# Nanobody designs against a DsrE/DsrF-like family protein from Succinivibrionaceae

Target sequence: MILIVISSSPVIDNLYEQGIETALNLADAEIDVSVLIEGEFLNCVEANPQCTGAKKLGQCKLYEVSVYSQSKVDLPFVKAIDTANLQQQASKIVVF

Starting nanobody (numbered sequentially, not by an antibody scheme): EVQLVESGGGLVQAGGSLRLSCVASGITVSTADLAWYRQPPGNERDWVATIDDRIISYADSVKGRFTVSRDNAKNTLYLQMNSLEPEDTATYYCWDYDHDIWGQGTLVTVSS

Predicted starting complex, target first:
Amino acid sequence: MILIVISSSPVIDNLYEQGIETALNLADAEIDVSVLIEGEFLNCVEANPQCTGAKKLGQCKLYEVSVYSQSKVDLPFVKAIDTANLQQQASKIVVF
Amino acid sequence: EVQLVESGGGLVQAGGSLRLSCVASGITVSTADLAWYRQPPGNERDWVATIDDRIISYADSVKGRFTVSRDNAKNTLYLQMNSLEPEDTATYYCWDYDHDIWGQGTLVTVSS
């Protein structure tokens, strides 16, 4: 599967948005894709589950794209995981 | 209505084993995205394991000791806990990612 990693700060630029849109476009093309959130992006989502980044992330649920995190967040659809285990299953990893 | 009911908790000596059950209704365990969490006394809930159609993943603190499995005929999620340590003392909960539903929990106490 292709793993899209969203790690950039959503308050500094819109790189996270490009990563999420990439994942949605891949899913729309019927390519096996998953999203992992971490780093500054994860910190912002943990601090405010109602932020624009968290709302954009909700589009992954609509497209049935799995979203993973190393820690529990207040977004039910985001699944806690060991990130090393997930990364080992990826055929390609793209970081945003 | 989705319901999750945990059972199988109890008092066990360090080094011992327990198997927890999470019986589900209103969902199909074989296709659901589920997790085990635990809450040590006086602390927040900690992630233990996640199972979905892609992956079974464990927290570092339980790797090699805990195993998640499903029994589709009984619509039940299991947590087999081996080599238990006092730090494993907690109330254990199963969780349904899609429905934002917790069970009521089952208490595990590990004595030294």

All structures and changes in binding described here are computed, and none has been checked by experiment.

Design 1. The mutation Y97D, in CDR3, is predicted to impair binding severely relative to the starting nanobody, which remains the parent. The binder's Tyr97 lies against target Val78 and Lys79 and forms a hydrogen bond with the backbone of Ala80. With aspartate there, the model finds no reliable binding mode. A carboxylate might seem a good partner for the lysine, but the short side chain probably cannot reach the backbone or replace the ring's nonpolar surface.

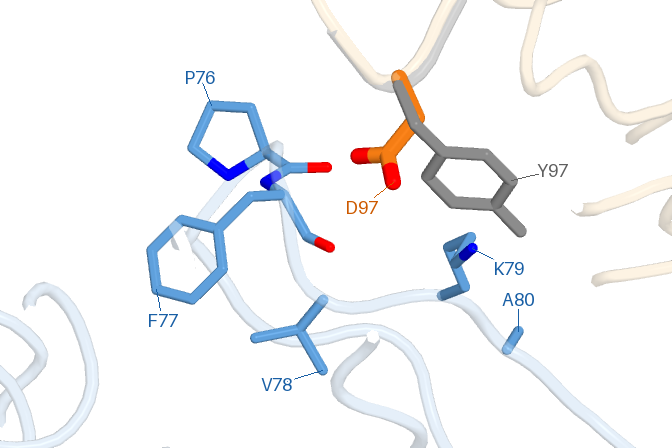
Y97D overlaid on the parent's pose near target Pro76 to Ala80, with the old side chain in gray, the new one in orange and target residues in blue. Each close-up shows one of several predicted models, with close polar atoms joined by dashes; the discussion ignores those that don't recur across predictions.

Design 2. T50Y and D52W, both in CDR2, come out far behind in the prediction and are dropped. In the parent, Thr50 hydrogen-bonds to the backbone of target Ala80, while Asp52 hydrogen-bonds to target Tyr68 and forms a salt bridge with Lys79. The variant cannot be placed on the target with confidence. Large rings may crowd a site suited to small polar groups, and a negative charge is lost as well, but the effects cannot be separated.

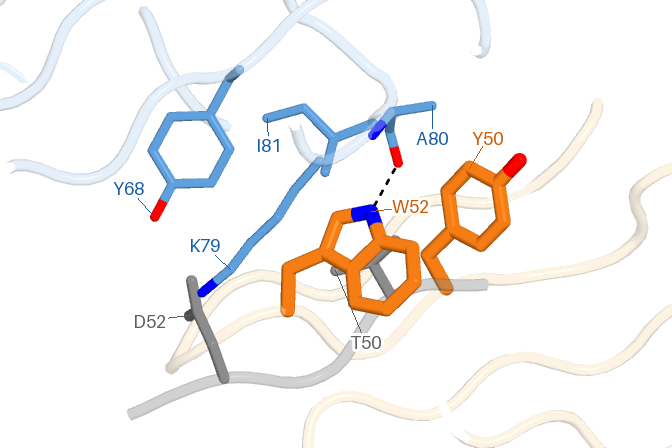
T50Y and D52W beside target Tyr68, Lys79, Ala80 and Ile81.

Design 3. The pair D33N and T50D is computed to be strongly unfavorable, so the parent stays. Asp33, in the binder's CDR1, rests against target Lys79 and pairs with its charge, which the similarly shaped asparagine cannot do. Aspartate at binder position 50 removes the hydroxyl that could donate a hydrogen bond to the target's Ala80 backbone. No dependable complex emerges, suggesting that a negative charge cannot simply be moved from one position to the other.

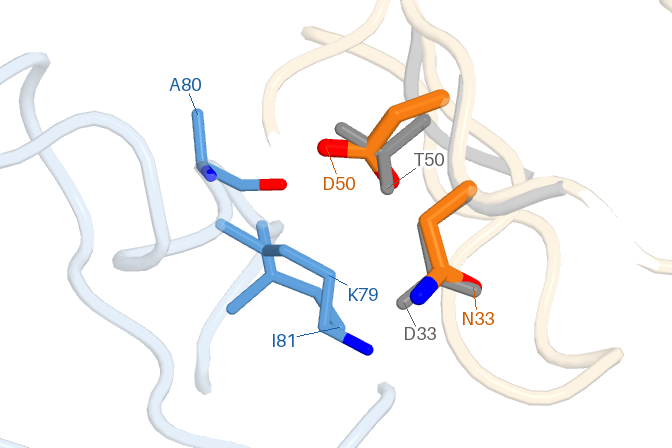
D33N and T50D overlaid on the parent's pose, with target Lys79, Ala80 and Ile81.

Design 4. Y97Q underperforms in silico by a wide margin and is not kept. Glutamine is neutral, longer than aspartate and able to donate hydrogen bonds, yet it too leaves the binding mode unresolved. The added charge in design 1 is therefore unlikely to be the whole explanation. More probably, the tyrosine matters because it both covers target Val78 and Lys79 and reaches the Ala80 backbone.

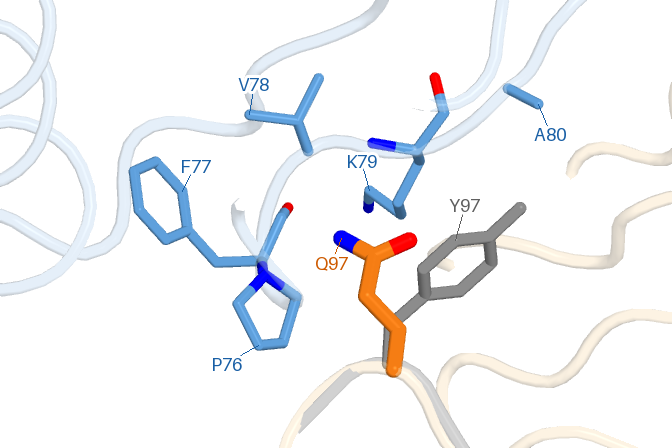
Y97Q overlaid on the parent's pose alongside target Pro76 to Ala80.

Design 5. D100Y, in CDR3, is predicted to improve binding, and this design becomes the parent. The binder's Asp100 touches target Pro76, whereas Tyr100 lies against Phe77 as well. An aromatic ring is a natural match for proline and phenylalanine, and it avoids holding a charge against their nonpolar surfaces. That benefit appears to outweigh the loss of a contact elsewhere, between binder Ile55 and target Gln89.

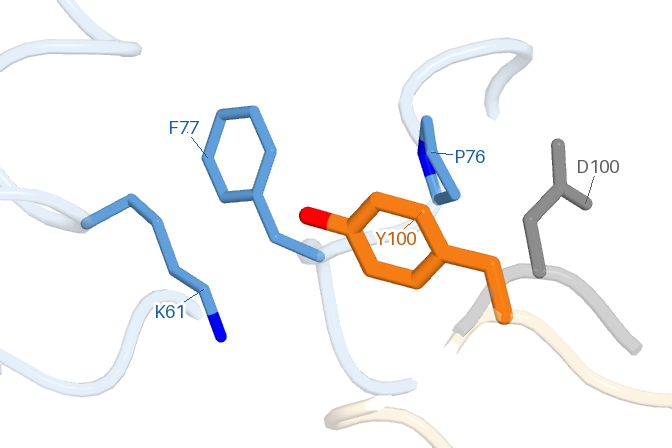
D100Y with target Lys61, Pro76 and Phe77.

Design 6. With W95S and Y97W together in CDR3, the design falls far behind the parent in the prediction and is discarded. The binder's Trp95 sits against target Pro76, and serine is probably too small to fill that space. Tryptophan keeps position 97 aromatic but changes the ring's shape and lacks the hydroxyl that presumably bonds to the target's Ala80 backbone. The model gives no trustworthy placement, and either mutation could be responsible.

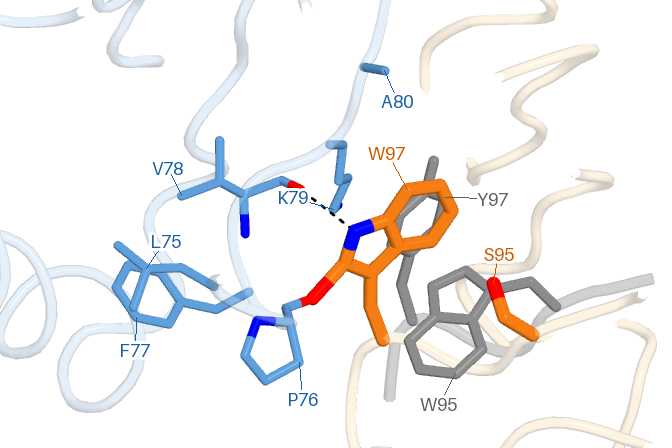
W95S and Y97W next to target Leu75 to Ala80.

Design 7. The combination of T31S, I56T and W95Y outperforms the parent in silico, and all three mutations are carried forward. Binder position 31, in CDR1, has no lasting contact with the target before or after. In CDR2, Ile56 only grazes target Asn85, and Thr56 makes no consistent contact. The clearest change is in CDR3, where Trp95's packing against target Pro76 gives way to a hydrogen bond from Tyr95 to that residue's backbone. This is a plausible source of the gain, although the other mutations may contribute.

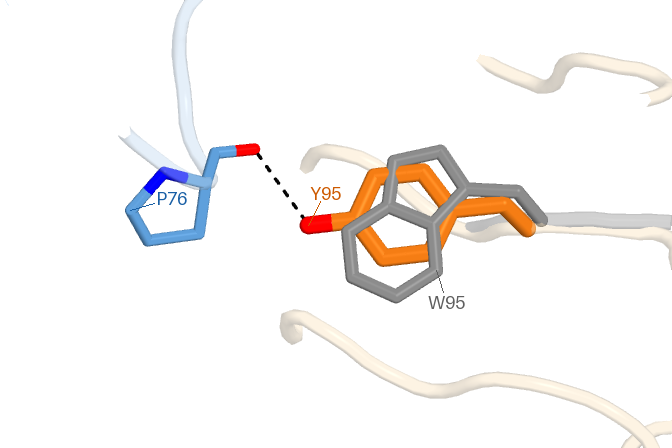
W95Y beside target Pro76.

Design 8. Y58R with Y100R is computed to be highly unfavorable, and neither is retained. Binder position 58, in CDR2, only brushes target Asp82 as either residue. Arg100 keeps the contact with target Pro76 and gains a salt bridge with Asp74, but gives up Phe77, and the binder's Tyr95 loses its backbone hydrogen bond. Elsewhere, binder Trp47 gains contact with target Asp82, and binder Arg54 and Ile55 with target Tyr68. An exposed salt bridge and these scattered additions seem to be poor compensation for the disturbed fit around the proline.

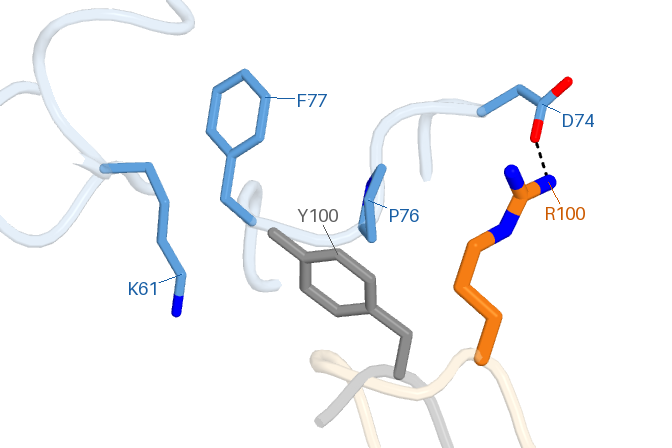
Y100R with target Lys61, Asp74, Pro76 and Phe77.

Design 9. I55L and Y97L together come out behind in the prediction, leaving the parent unchanged. In CDR2, Leu55 meets the same target residues as Ile55, namely Ile81, Asn85 and Leu86. Leu97 still leans on target Lys79 but loses Val78 and the hydrogen bond to Ala80, which makes it the likelier cause. Unlike the aspartate and glutamine variants, this one keeps a defined binding mode, so nonpolar bulk may do part of the tyrosine's job.

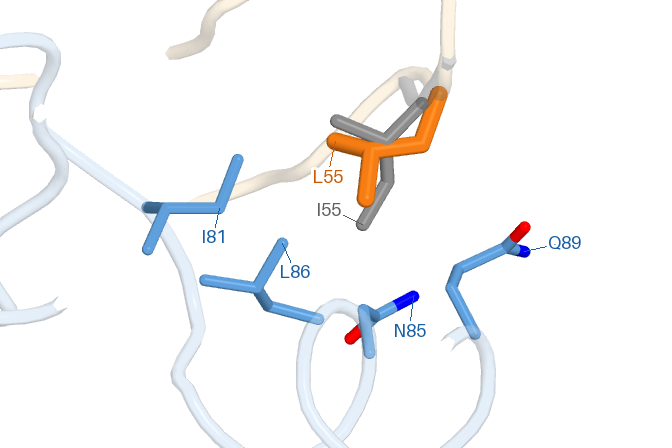
I55L near target Ile81, Asn85, Leu86 and Gln89.

Design 10. The CDR2 mutations I55G and S57I are predicted to impair binding greatly and are set aside. Glycine removes the binder side chain that covers target Ile81, Asn85 and Leu86, and may also loosen the loop. The binder's Ser57 touches target Ile81 and hydrogen-bonds to the Asp82 backbone, a role for which the bulkier, nonpolar isoleucine looks ill suited. No credible complex is obtained, so these explanations rest on the parent's structure.

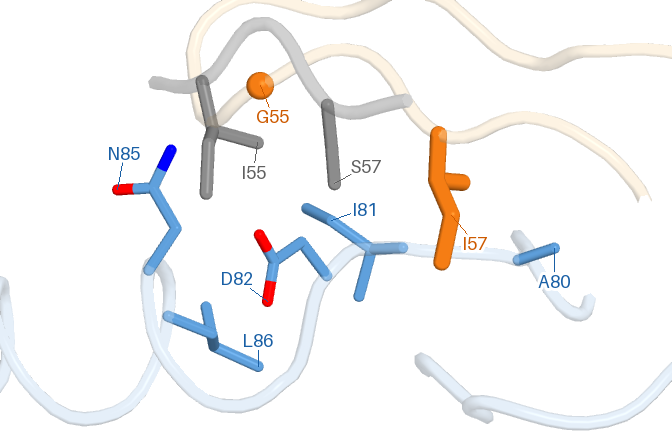
I55G and S57I with target Ala80, Ile81, Asp82, Asn85 and Leu86.

Design 11. T50M, S57V and Y97Q underperform heavily in silico, and the parent is kept. Binder Thr50 and Tyr97 hydrogen-bond to the target backbone at Ala80, and Ser57 does so at Asp82. Each loses its hydroxyl here, and the model no longer settles on a binding mode. Since Y97Q alone has that effect in design 4, the result says little about methionine or valine individually.

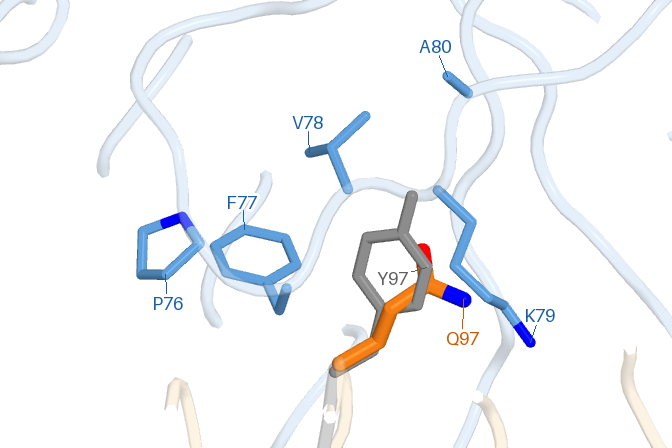
Y97Q overlaid on the parent's pose, facing target Pro76 to Ala80.

Design 12. D33E, T50I and I55W put the design far behind in the prediction, and it goes no further. Glutamate preserves the binder's charge near target Lys79 but lengthens the side chain. Isoleucine at binder position 50 has no hydroxyl for the target's Ala80 backbone, and tryptophan at 55 brings a much larger group toward target Ile81, Asn85 and Leu86. Every substitution adds bulk, so crowding is a reasonable guess, but the placement is too uncertain to show it.

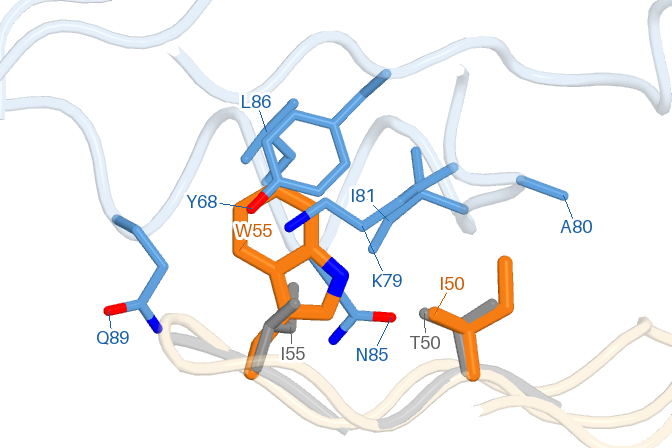
T50I and I55W overlaid on the parent's pose among target Tyr68, Lys79, Ala80, Ile81, Asn85, Leu86 and Gln89.

Design 13. R54K and I55L, neighbors in CDR2, are computed to be favorable, and the design takes over as the parent. Lys54 keeps the arginine's salt bridge with target Asp32 but no longer touches Met1. Leu55 stays on target Leu86 and leaves Ile81 and Asn85, which are picked up by binder Thr50 and Ser57, respectively. These conservative changes may let the loop sit more comfortably, though the contacts do not show which one helps. The presence of I55L here also supports the view that Y97L is the liability in design 9.

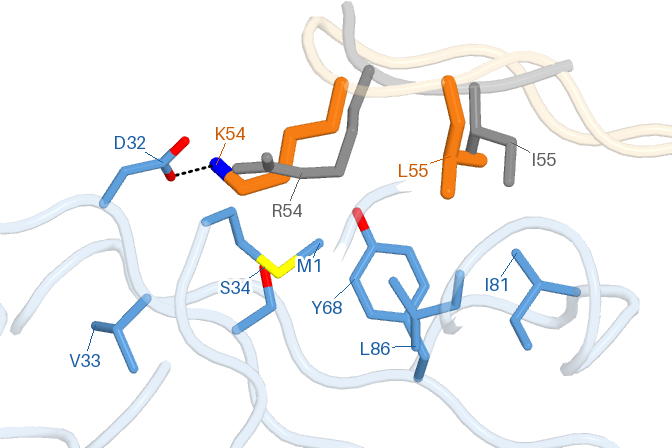
R54K and I55L with target Met1, Asp32, Ser34, Tyr68, Ile81 and Leu86.

Design 14. The single mutation Y95V underperforms in silico and is not adopted. The binder's Tyr95 hydrogen-bonds to the backbone of target Pro76, while valine makes no persistent contact with the target. Binder Ser57 also loses its packing against target Asn85, and binder Trp47 gains a contact with target Asp82. This comparison isolates position 95 and favors tyrosine over a small nonpolar residue, probably because of both its reach and its hydroxyl.

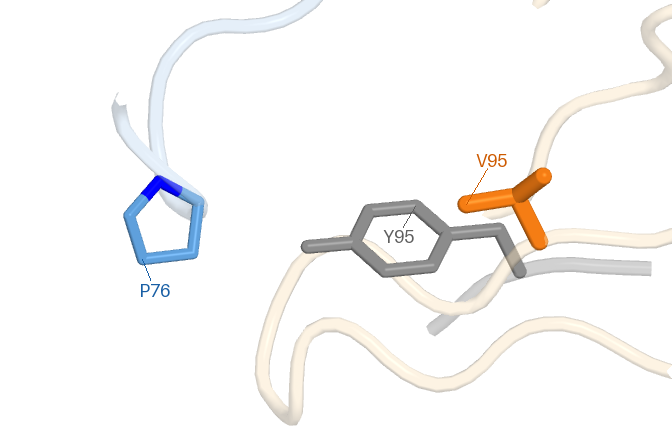
Y95V beside target Pro76.

Design 15. S57D combined with Y100W is predicted to impair binding, so the parent stands. Asp57 keeps a hydrogen bond to the backbone of target Asp82 and touches Asp82 and Asn85, but loses the serine's contact with Ile81 and its hydrogen bond to Asn85. It also brings a negative charge toward an acidic residue, and binder Lys63 no longer packs against that aspartate. Trp100 still covers target Pro76 and Phe77 but misses Lys61, which Tyr100 reaches in the current parent. Either mutation could account for the decline.

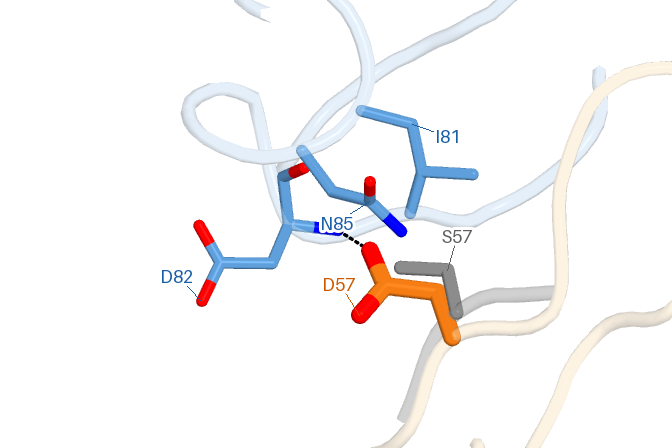
S57D with target Ile81, Asp82 and Asn85.

Design 16. D52G and K54L come out far behind in the prediction and are both dropped. Gly52 gives up the hydrogen bond to target Tyr68 and the salt bridge with Lys79. Leu54 exchanges the salt bridge with target Asp32 for packing against Met1, Tyr68 and Gln89. The rest of CDR2 adjusts too: Leu55 moves from target Leu86 to Asn85, Thr50 leaves target Ile81, and Ser57 loses its hydrogen bond to Asn85. The new packing apparently cannot replace the charge pairs that help position this loop.

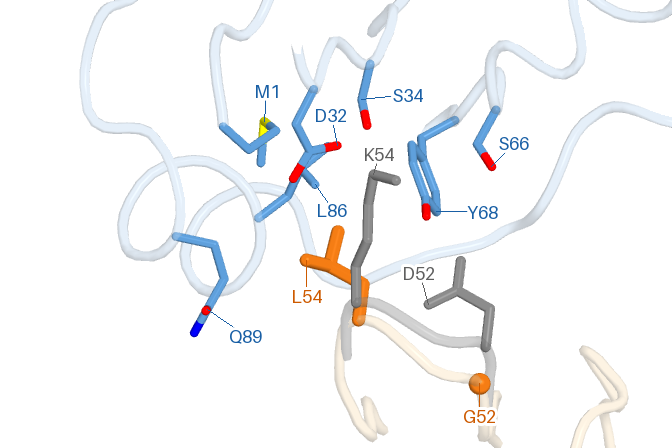
D52G and K54L with target Met1, Asp32, Ser34, Ser66, Tyr68, Leu86 and Gln89.

Design 17. D52Y, Y58F and Y100A are computed to be very unfavorable as a set, and the parent is unchanged. Tyr52 hydrogen-bonds to target Ser66 and lies against Tyr68, but cannot form a salt bridge with Lys79. Nearby, binder Thr50, Lys54 and Leu55 lose their contacts with target Ile81, Asp32 and Leu86, respectively. Phe58 stays peripheral, like the tyrosine it replaces, while Ala100 only skims target Pro76 and leaves Lys61 and Phe77. The large drop probably reflects losses in both CDR2 and CDR3.

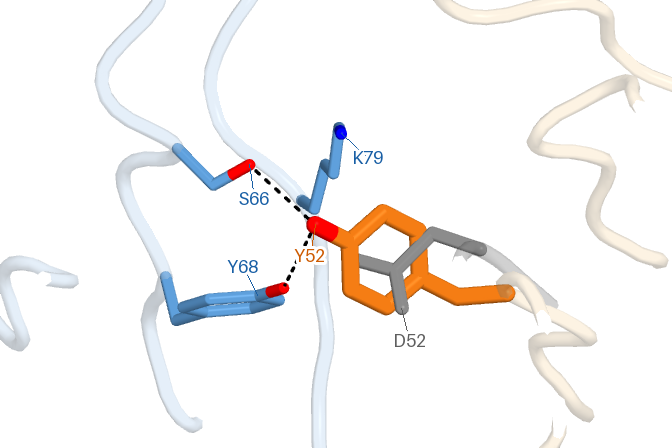
D52Y near target Ser66, Tyr68 and Lys79.

Design 18. Y95F with Y100V is predicted to impair binding sharply and is not carried forward. Phe95 keeps the ring but has no stable contact with the target, which suggests that the hydroxyl is what ties Tyr95 to the Pro76 backbone. Val100 touches target Pro76 but falls short of Lys61 and Phe77. Binder Tyr97 also loses its packing on target Val78, and Ser57 its packing on Asn85. Nonpolar character alone does not seem sufficient for this part of CDR3.

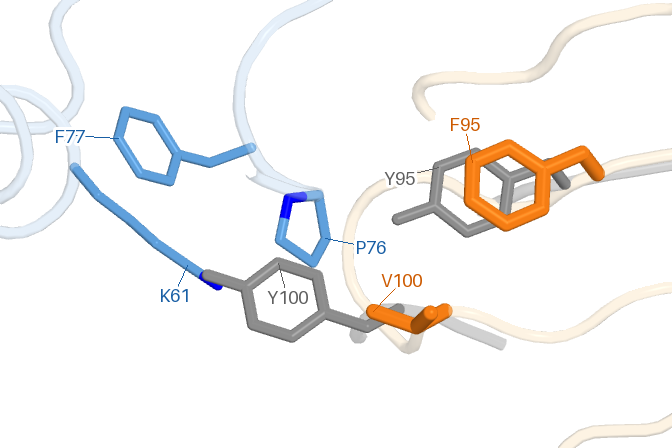
Y95F and Y100V with target Lys61, Pro76 and Phe77.

Design 19. D33K and Y58R underperform badly in silico, and the parent is retained. The binder's Asp33 pairs with target Lys79, so lysine would turn an attraction into a repulsion, and the model finds no convincing complex. Binder Tyr58 is only in glancing contact with target Asp82 and Asn85. The charge reversal is the more obvious suspect, but Y58R also appears in the unfavorable design 8 and cannot be cleared.

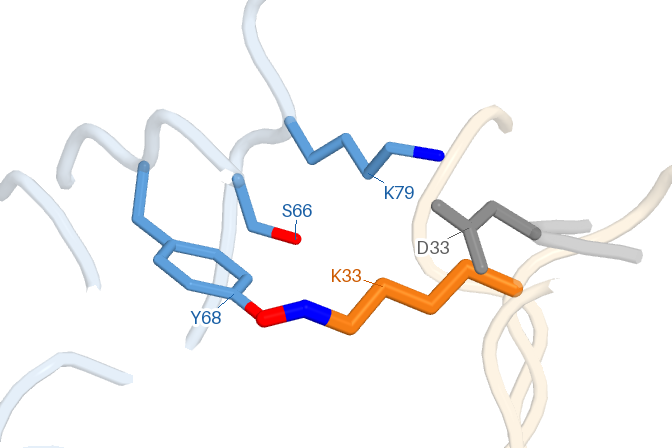
D33K near target Ser66, Tyr68 and Lys79.

The best design overall is design 13, which carries T31S, R54K, I55L, I56T, W95Y and D100Y. It comes out far ahead of the starting nanobody in the prediction, and its interface is modelled with confidence.

Final sequence: EVQLVESGGGLVQAGGSLRLSCVASGITVSSADLAWYRQPPGNERDWVATIDDKLTSYADSVKGRFTVSRDNAKNTLYLQMNSLEPEDTATYYCYDYDHYIWGQGTLVTVSS

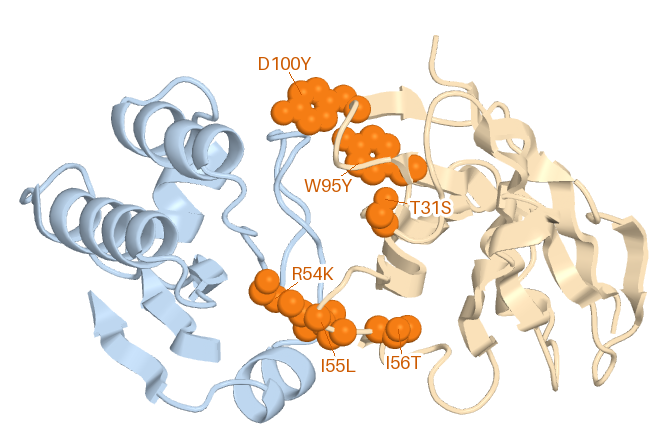
The whole final complex, with the target in pale blue, the binder in pale orange and side chains that differ from the start as orange spheres.

The predictions favor a binder that follows the target from Pro76 to Asp82, covering its side chains and hydrogen-bonding to its backbone. Tyrosines suit the three CDR3 positions: Tyr95 bonds to the backbone of target Pro76, Tyr97 covers Val78 and Lys79 while bonding to Ala80, and Tyr100 lies across Lys61, Pro76 and Phe77. Single mutations support each of these choices. Evidence for the other positions comes from combined mutations and is less direct. Small hydroxyl-bearing residues appear to suit binder positions 50 and 57, beside target Ala80 to Asp82, and a medium-sized aliphatic residue suits position 55, against target Leu86.

Around this core, the models favor complementary charges: binder Asp33 and Asp52 at target Lys79, and binder Lys54 at target Asp32. The final model also pairs binder Asp98 with target Lys61 and binder Lys63 with target Asp82, and sets framework Trp47 against target Ala80 and Ile81. None of those binder residues is varied here, nor is Asp60, whose like charge remains close to target Asp82. The predictions argue against replacing the CDR3 tyrosines, adding bulk at binder positions 50, 52 or 57, removing or reversing the charges that face target Lys79, and trading established backbone hydrogen bonds or salt bridges for new peripheral contacts.